Researcher: The target is an L,D-TPase catalytic domain-containing protein from Jeotgalibacillus.

Target sequence: MTLWIDVSVPKRELTLYDASEVIKRYPIAVGKMLTPTPRGNYMIVNKEENPGGPYGDMWMGLSKPHYGIHGTDNPASIGTEASQGCIRMYNEDAVELAYTVPLGTNVYIHN

Starting minibinder: MTAIERKVRRFARKFGMPLDDARNLGEAFLQGALGVSEEERKENFAQVARKVLPDASPEEIDRMFAWLLRHGRLTPAERAEEREARRRQ

Modeller: All the structures here, and every gain, loss or neutral effect, are computed estimates rather than measurements.

Researcher: If we introduce V8A and E82Y into the starting binder, should we expect an improvement?

Modeller: Yes, an improvement is expected, and both changes carry forward. Binder position 8, in helix 1, has no steady target contact either way. In helix 5, E82 only grazes the target's H66, whereas Y82 rests against it, plausibly because a broad aromatic ring suits a histidine. Elsewhere, binder V48 gains contact with target V45 and the binder's R86 backbone hydrogen-bonds to target Y55, while binder residues 87 to 89 lose some contacts. Neither change can be credited alone.

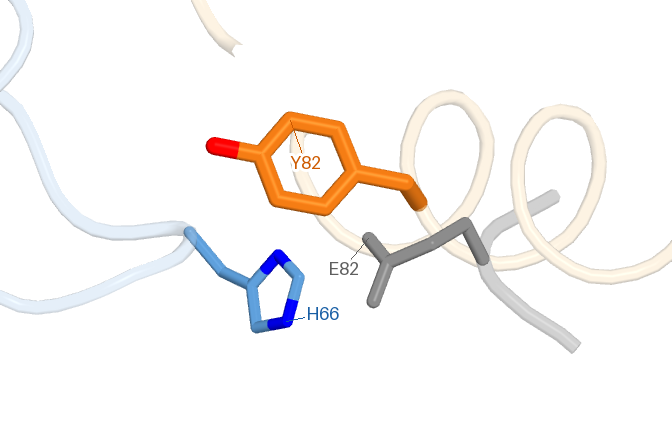
E82Y beside target H66, with the old side chain gray, the new one orange and target residues blue. In every panel, a dashed line is a polar contact in that particular model; only those that persist from model to model count as bonds in the text.

Researcher: Does E27R make the binder bind better?

Modeller: No, it is predicted to bind far worse. Binder E27, in helix 2, lies against target S63 and P65, and with arginine the binder has no reliable placement. The extra length or reversed charge may be responsible.

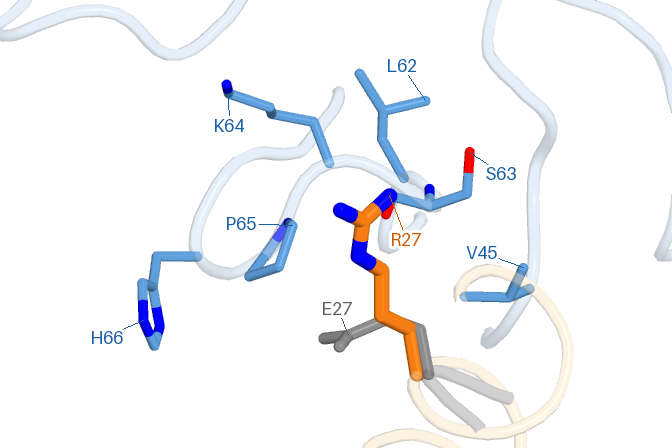
E27R overlaid on the earlier pose, near target S63, K64 and P65.

Researcher: Is Y82I tolerated without loss of affinity?

Modeller: No, a large loss is predicted, and the binding arrangement becomes uncertain. Isoleucine is hydrophobic, but it is shorter and branched, so it may not cover target H66 as the flat tyrosine ring does.

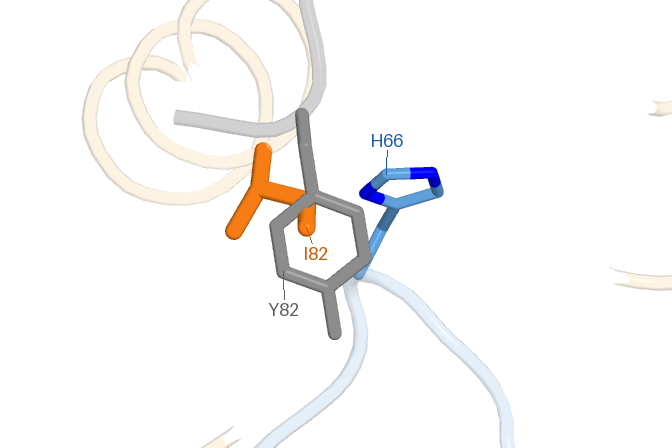
Y82I next to target H66.

Researcher: Relative to the best design so far, would R86K raise or lower binding?

Modeller: Lower it sharply, the predictions say. Binder R86, in helix 5, forms a salt bridge with target E48 and leans on W59, while its backbone bonds to Y55. Lysine keeps the charge, yet yields no dependable complex. Arginine's reach and flat guanidinium group may be what lets it serve both a carboxylate and an aromatic ring.

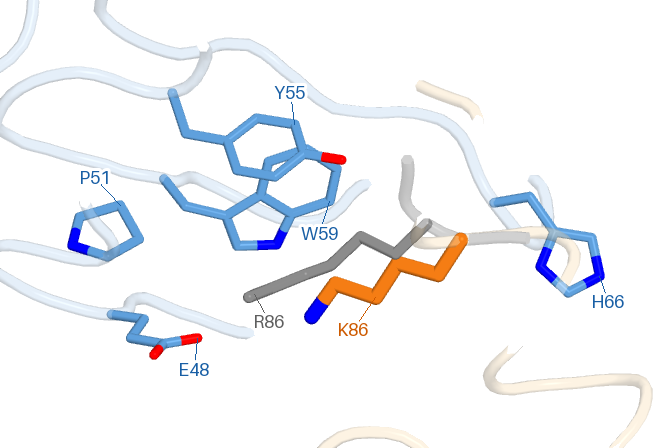
R86K among target E48, Y55 and W59.

Researcher: Should we expect an improvement if we introduce R86L?

Modeller: No, expect a steep decline, with no settled binding position. Leucine could in principle touch the target's W59, but cannot form a salt bridge with its E48. Together with lysine, this suggests that neither charge nor hydrophobicity alone replaces arginine.

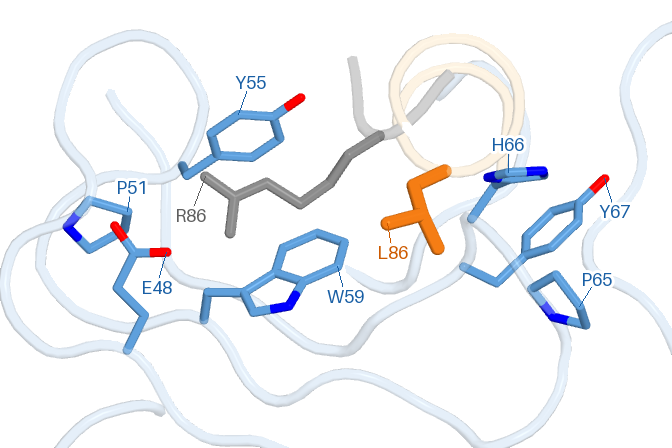
R86L overlaid on the earlier pose, near target E48, Y55 and W59.

Researcher: Do F11L and Q31E together make it bind better?

Modeller: No, predicted binding is far worse, and the docking is unreliable. Binder F11, in helix 1, has no steady target contact. Binder Q31, in helix 2, sits against target V45, N46 and G61 and hydrogen-bonds to the backbone of L62. Glutamate keeps the shape but loses the amide's hydrogen-bond donor. That could explain it, though F11L might also disturb the binder's fold.

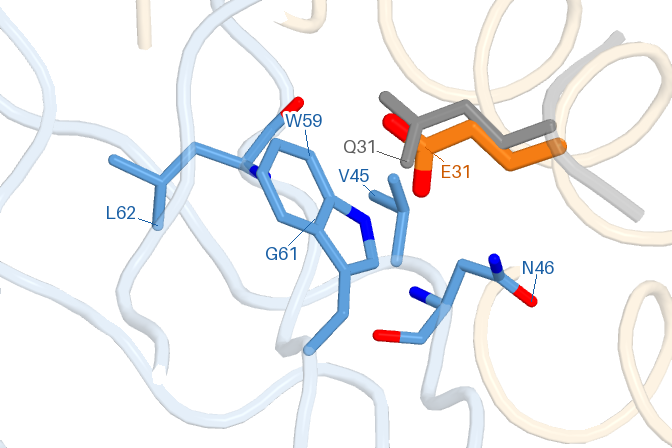
Q31E overlaid on the earlier pose, near target V45, N46, G61 and L62.

Researcher: Are Q31Y and A85N tolerated without loss of affinity?

Modeller: No, much of the predicted affinity is lost, along with any clear placement. Tyrosine puts a bulky ring where glutamine meets the target's L62 backbone. Binder A85, in helix 5, touches target H66, and asparagine is larger and more polar. Either change could spoil a close fit.

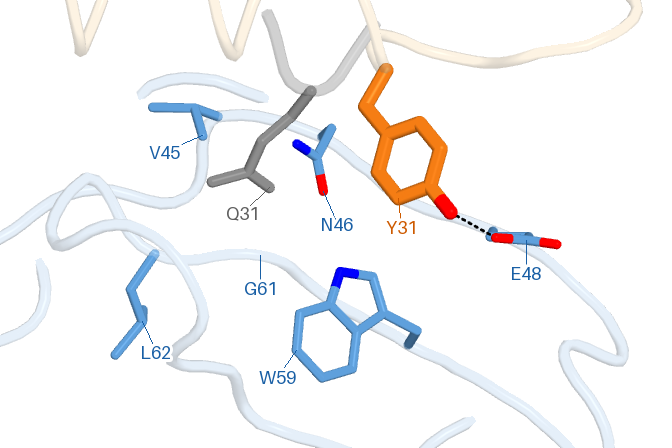
Q31Y among target V45, N46, G61 and L62.

Researcher: Would N24E be expected to raise or lower binding against the best design so far?

Modeller: Most likely lower it, by a lot. Binder N24, in helix 2, contacts target M43 and hydrogen-bonds to S63. With glutamate, how the binder sits is unresolved. A longer, charged side chain may fit poorly between that methionine and serine.

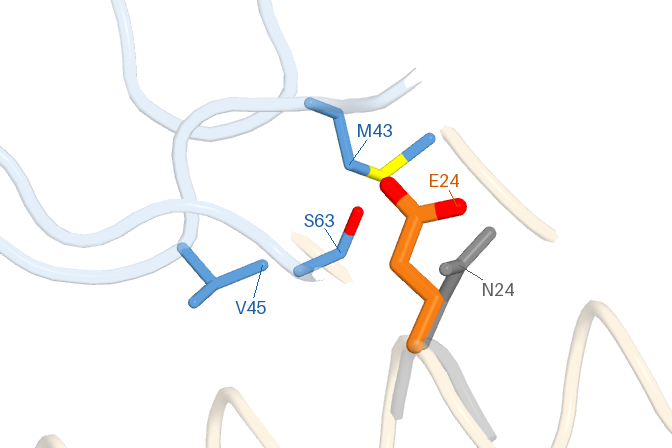
N24E overlaid on the earlier pose, near target M43, V45 and S63.

Researcher: If we introduce A85S, should the binder improve?

Modeller: No, expect a large decline, with no trustworthy complex. Serine adds only a hydroxyl to the alanine touching target H66. The spot may need something small and nonpolar, although that contact hardly explains so large an effect.

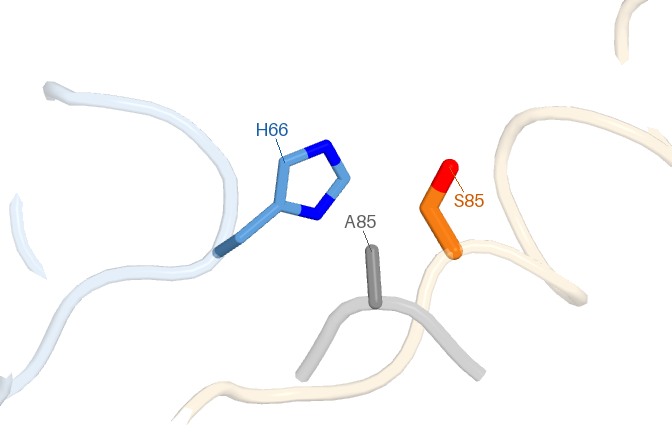
A85S beside target H66.

Researcher: Does pairing E27Y with Y82R improve binding?

Modeller: No, it is modelled as far worse, and the binder finds no definite position. One change brings a bulky ring to where glutamate meets target S63 and P65. The other replaces the ring against target H66 with a flexible, charged chain. This step cannot separate their effects.

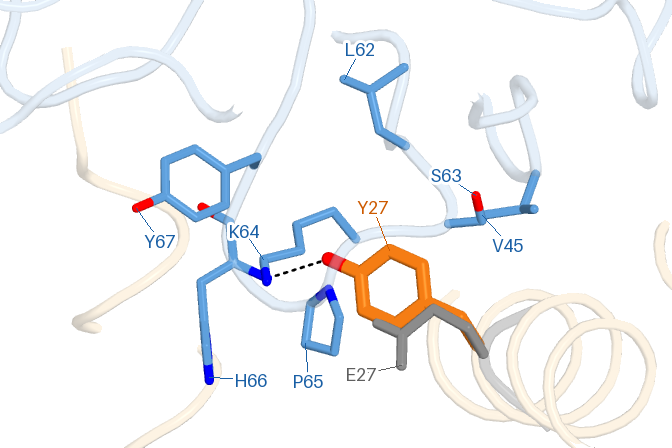
E27Y near target S63, P65 and H66.

Researcher: Is Y82S tolerated with affinity intact?

Modeller: No, predicted affinity falls heavily and the interface becomes uncertain. Serine keeps a hydroxyl but has little surface to offer target H66. As with isoleucine, the missing ring is a plausible cause, though the starting design does form an interface with glutamate here.

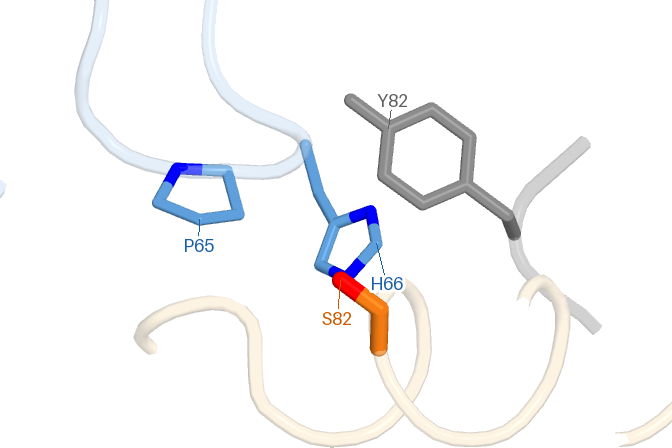
Y82S overlaid on the earlier pose, near target P65 and H66.

Researcher: Compared with the best design so far, would Q31H raise or lower binding?

Modeller: Lower it greatly, in the prediction, leaving no reliable arrangement. Histidine can donate a hydrogen bond, but its rigid ring may not reach the target's L62 backbone while fitting against V45, N46 and G61. This step alters position 31 alone, so it is the clearest evidence for keeping glutamine.

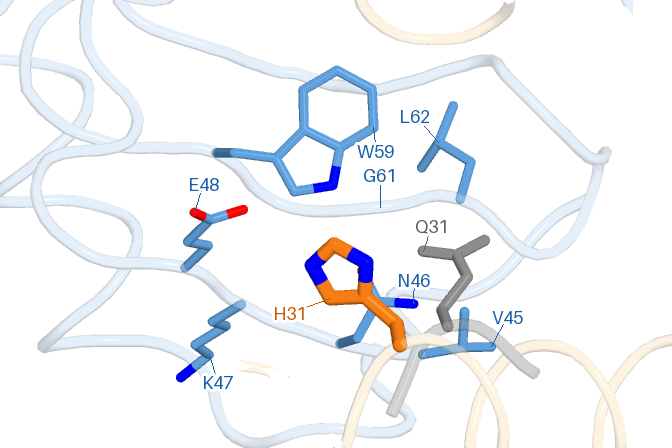
Q31H among target V45, N46, G61 and L62.

Researcher: Should we expect Q47M to improve the binder?

Modeller: No, expect a decline. Binder position 47, in helix 3, touches target L103 as either glutamine or methionine. A hydrophobic side chain would seem to suit a leucine, but it gains no new partner, and the contacts leave the drop unexplained.

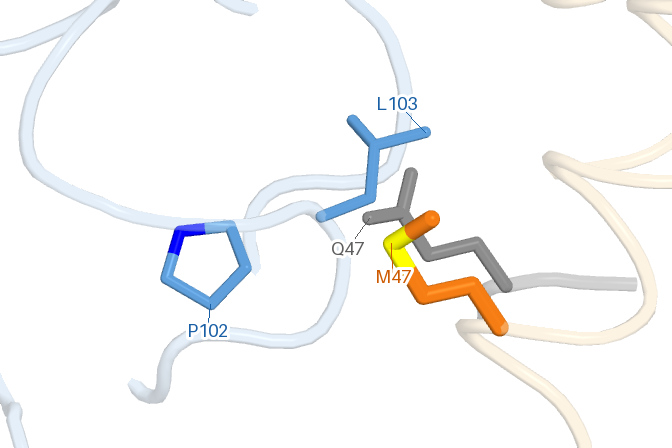
Q47M beside target P102 and L103.

Researcher: Do Q31Y and V48I make it bind better?

Modeller: No, it is predicted to bind far worse, with no convincing placement. Binder V48, in helix 3, nestles against target V45 and L103, where isoleucine's extra carbon might crowd. But tyrosine again displaces the glutamine that bonds to the target's L62 backbone, so V48I may not be at fault.

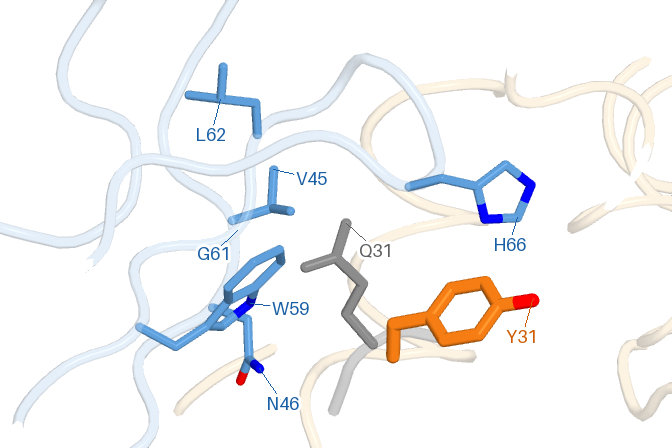
Q31Y overlaid on the earlier pose, near target V45, N46, G61 and L62.

Researcher: Is K51V tolerated without loss of affinity?

Modeller: Yes, and predicted affinity even improves, so it joins V8A and E82Y in the best design so far. Binder position 51, in helix 3, lies against target G104 before and after. Glycine offers no charged partner for lysine, so a compact nonpolar side chain may cover it more comfortably. That is an inference, since no new contact appears.

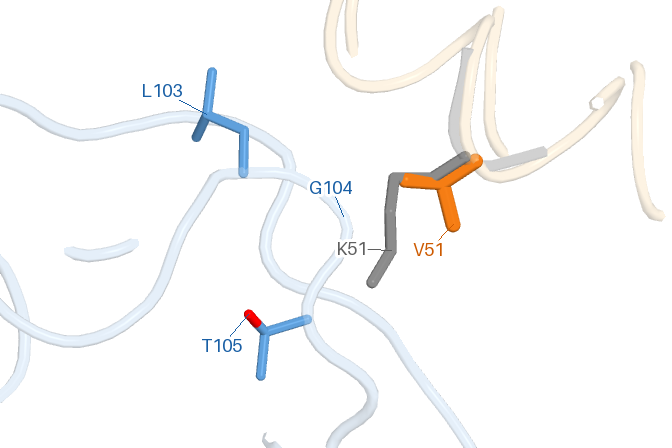
K51V near target L103, G104 and T105.

Researcher: Relative to that design, would A28S with E84R raise or lower binding?

Modeller: Lower it substantially, most likely. Binder position 28, in helix 2, still touches target V45, and position 84, in helix 5, has no steady target contact either way. The binder's R87 backbone even gains a hydrogen bond to target Y55. A hydroxyl against valine may be unfavorable, or the charge reversal may unsettle helix 5, but the contacts don't decide it.

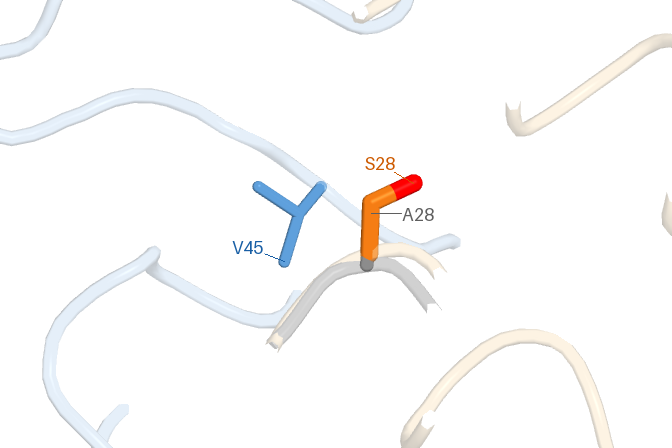
A28S against target V45.

Researcher: If we introduce Q89R, should we expect an improvement?

Modeller: Yes, a large improvement is expected, and the change is kept. Q89, the binder's last residue, lies in a loop against target H66, Y67 and C86. Arginine stays against H66 and Y67 and adds a hydrogen bond to Y67, while its backbone bonds to the backbones of target G85 and C86. Its reach and hydrogen-bond donors plausibly anchor the tail. Elsewhere, binder E27 gains contact with target V45, binder R86 meets target H66, and the binder's Q31 backbone bonds to target N46.

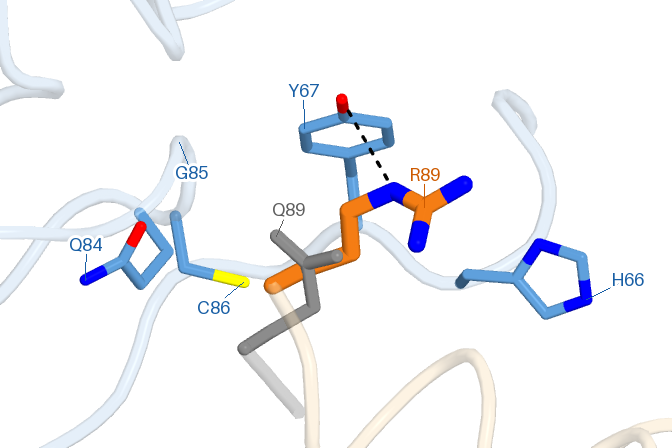
Q89R among target H66, Y67, G85 and C86.

Researcher: Does combining Y82L and A85H make it bind better?

Modeller: No, computed binding is far worse, and the placement is doubtful. Both binder positions touch target H66. Leucine removes the ring at 82, while histidine adds one where only a methyl group sat at 85. The moved bulk may fit poorly, though the two effects cannot be separated.

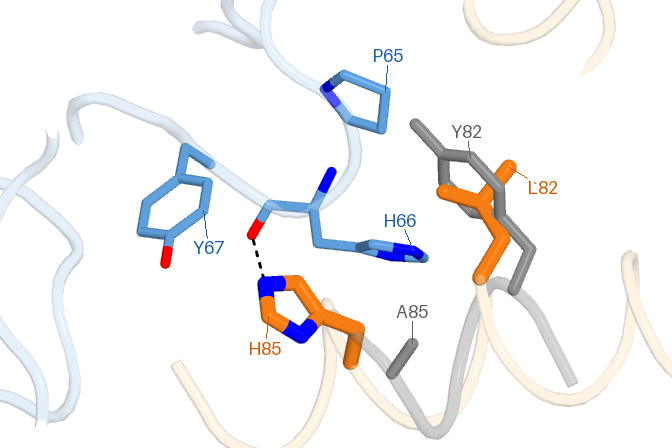
A85H and Y82L near target P65, H66 and Y67.

Researcher: Are E27V and V48S tolerated without loss of affinity?

Modeller: No, a large loss is predicted, with no well-defined complex. Binder E27 spans target V45, S63 and P65, which the shorter valine may not manage. Serine at 48 puts a small polar group where valine meets the hydrophobic V45 and L103 of the target. Either could account for it.

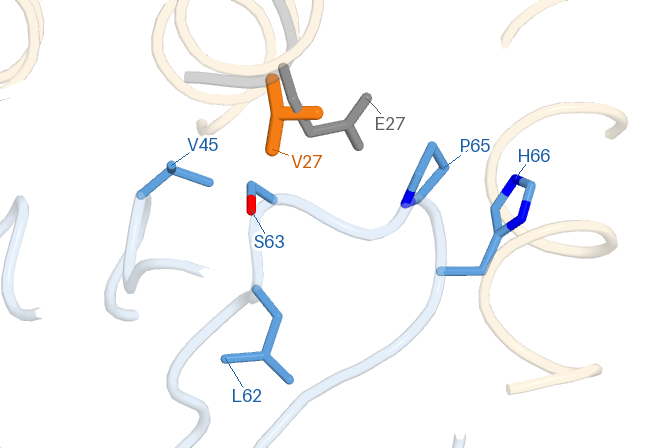
E27V overlaid on the earlier pose, near target V45, S63 and P65.

Researcher: Which design is best overall?

Modeller: The one carrying V8A, E82Y, K51V and Q89R. It is predicted to be far better than the start, and its interface is modelled with confidence.

Final sequence: MTAIERKARRFARKFGMPLDDARNLGEAFLQGALGVSEEERKENFAQVARVVLPDASPEEIDRMFAWLLRHGRLTPAERAEYREARRRR

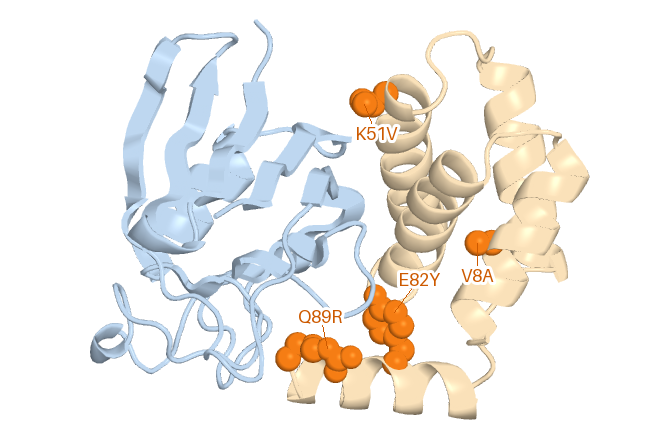
The whole final complex, with the target pale blue, the binder pale orange and side chains that differ from the start as orange spheres.

Researcher: What does this target want from a binder?

Modeller: The predictions favor a close fit along helices 2, 3 and 5 and the tail. In helix 2, they favor asparagine at 24 against target M43, glutamate at 27 across target V45, S63 and P65, and glutamine at 31 bonding to target N46 and L62. Compact nonpolar residues line the target's M43, V45, L103 and G104: the binder's A28, V48, V51 and V52. Of those, only valine at 51 is supported by a change made alone. Glutamine is preferred to methionine at 47, beside target L103.

Around target H66, the predictions favor tyrosine at binder position 82 and alanine at 85. They favor arginine at 86 for target E48 and W59, and arginine at 89 for target Y67, with its backbone bonded to target G85 and C86.

They argue against arginine at 27, glutamate at 24, histidine at 31, serine at 85, and isoleucine or serine at 82. Even similar chemistry calls for caution: at 86, lysine keeps the charge and, like leucine, is predicted to be far worse than arginine.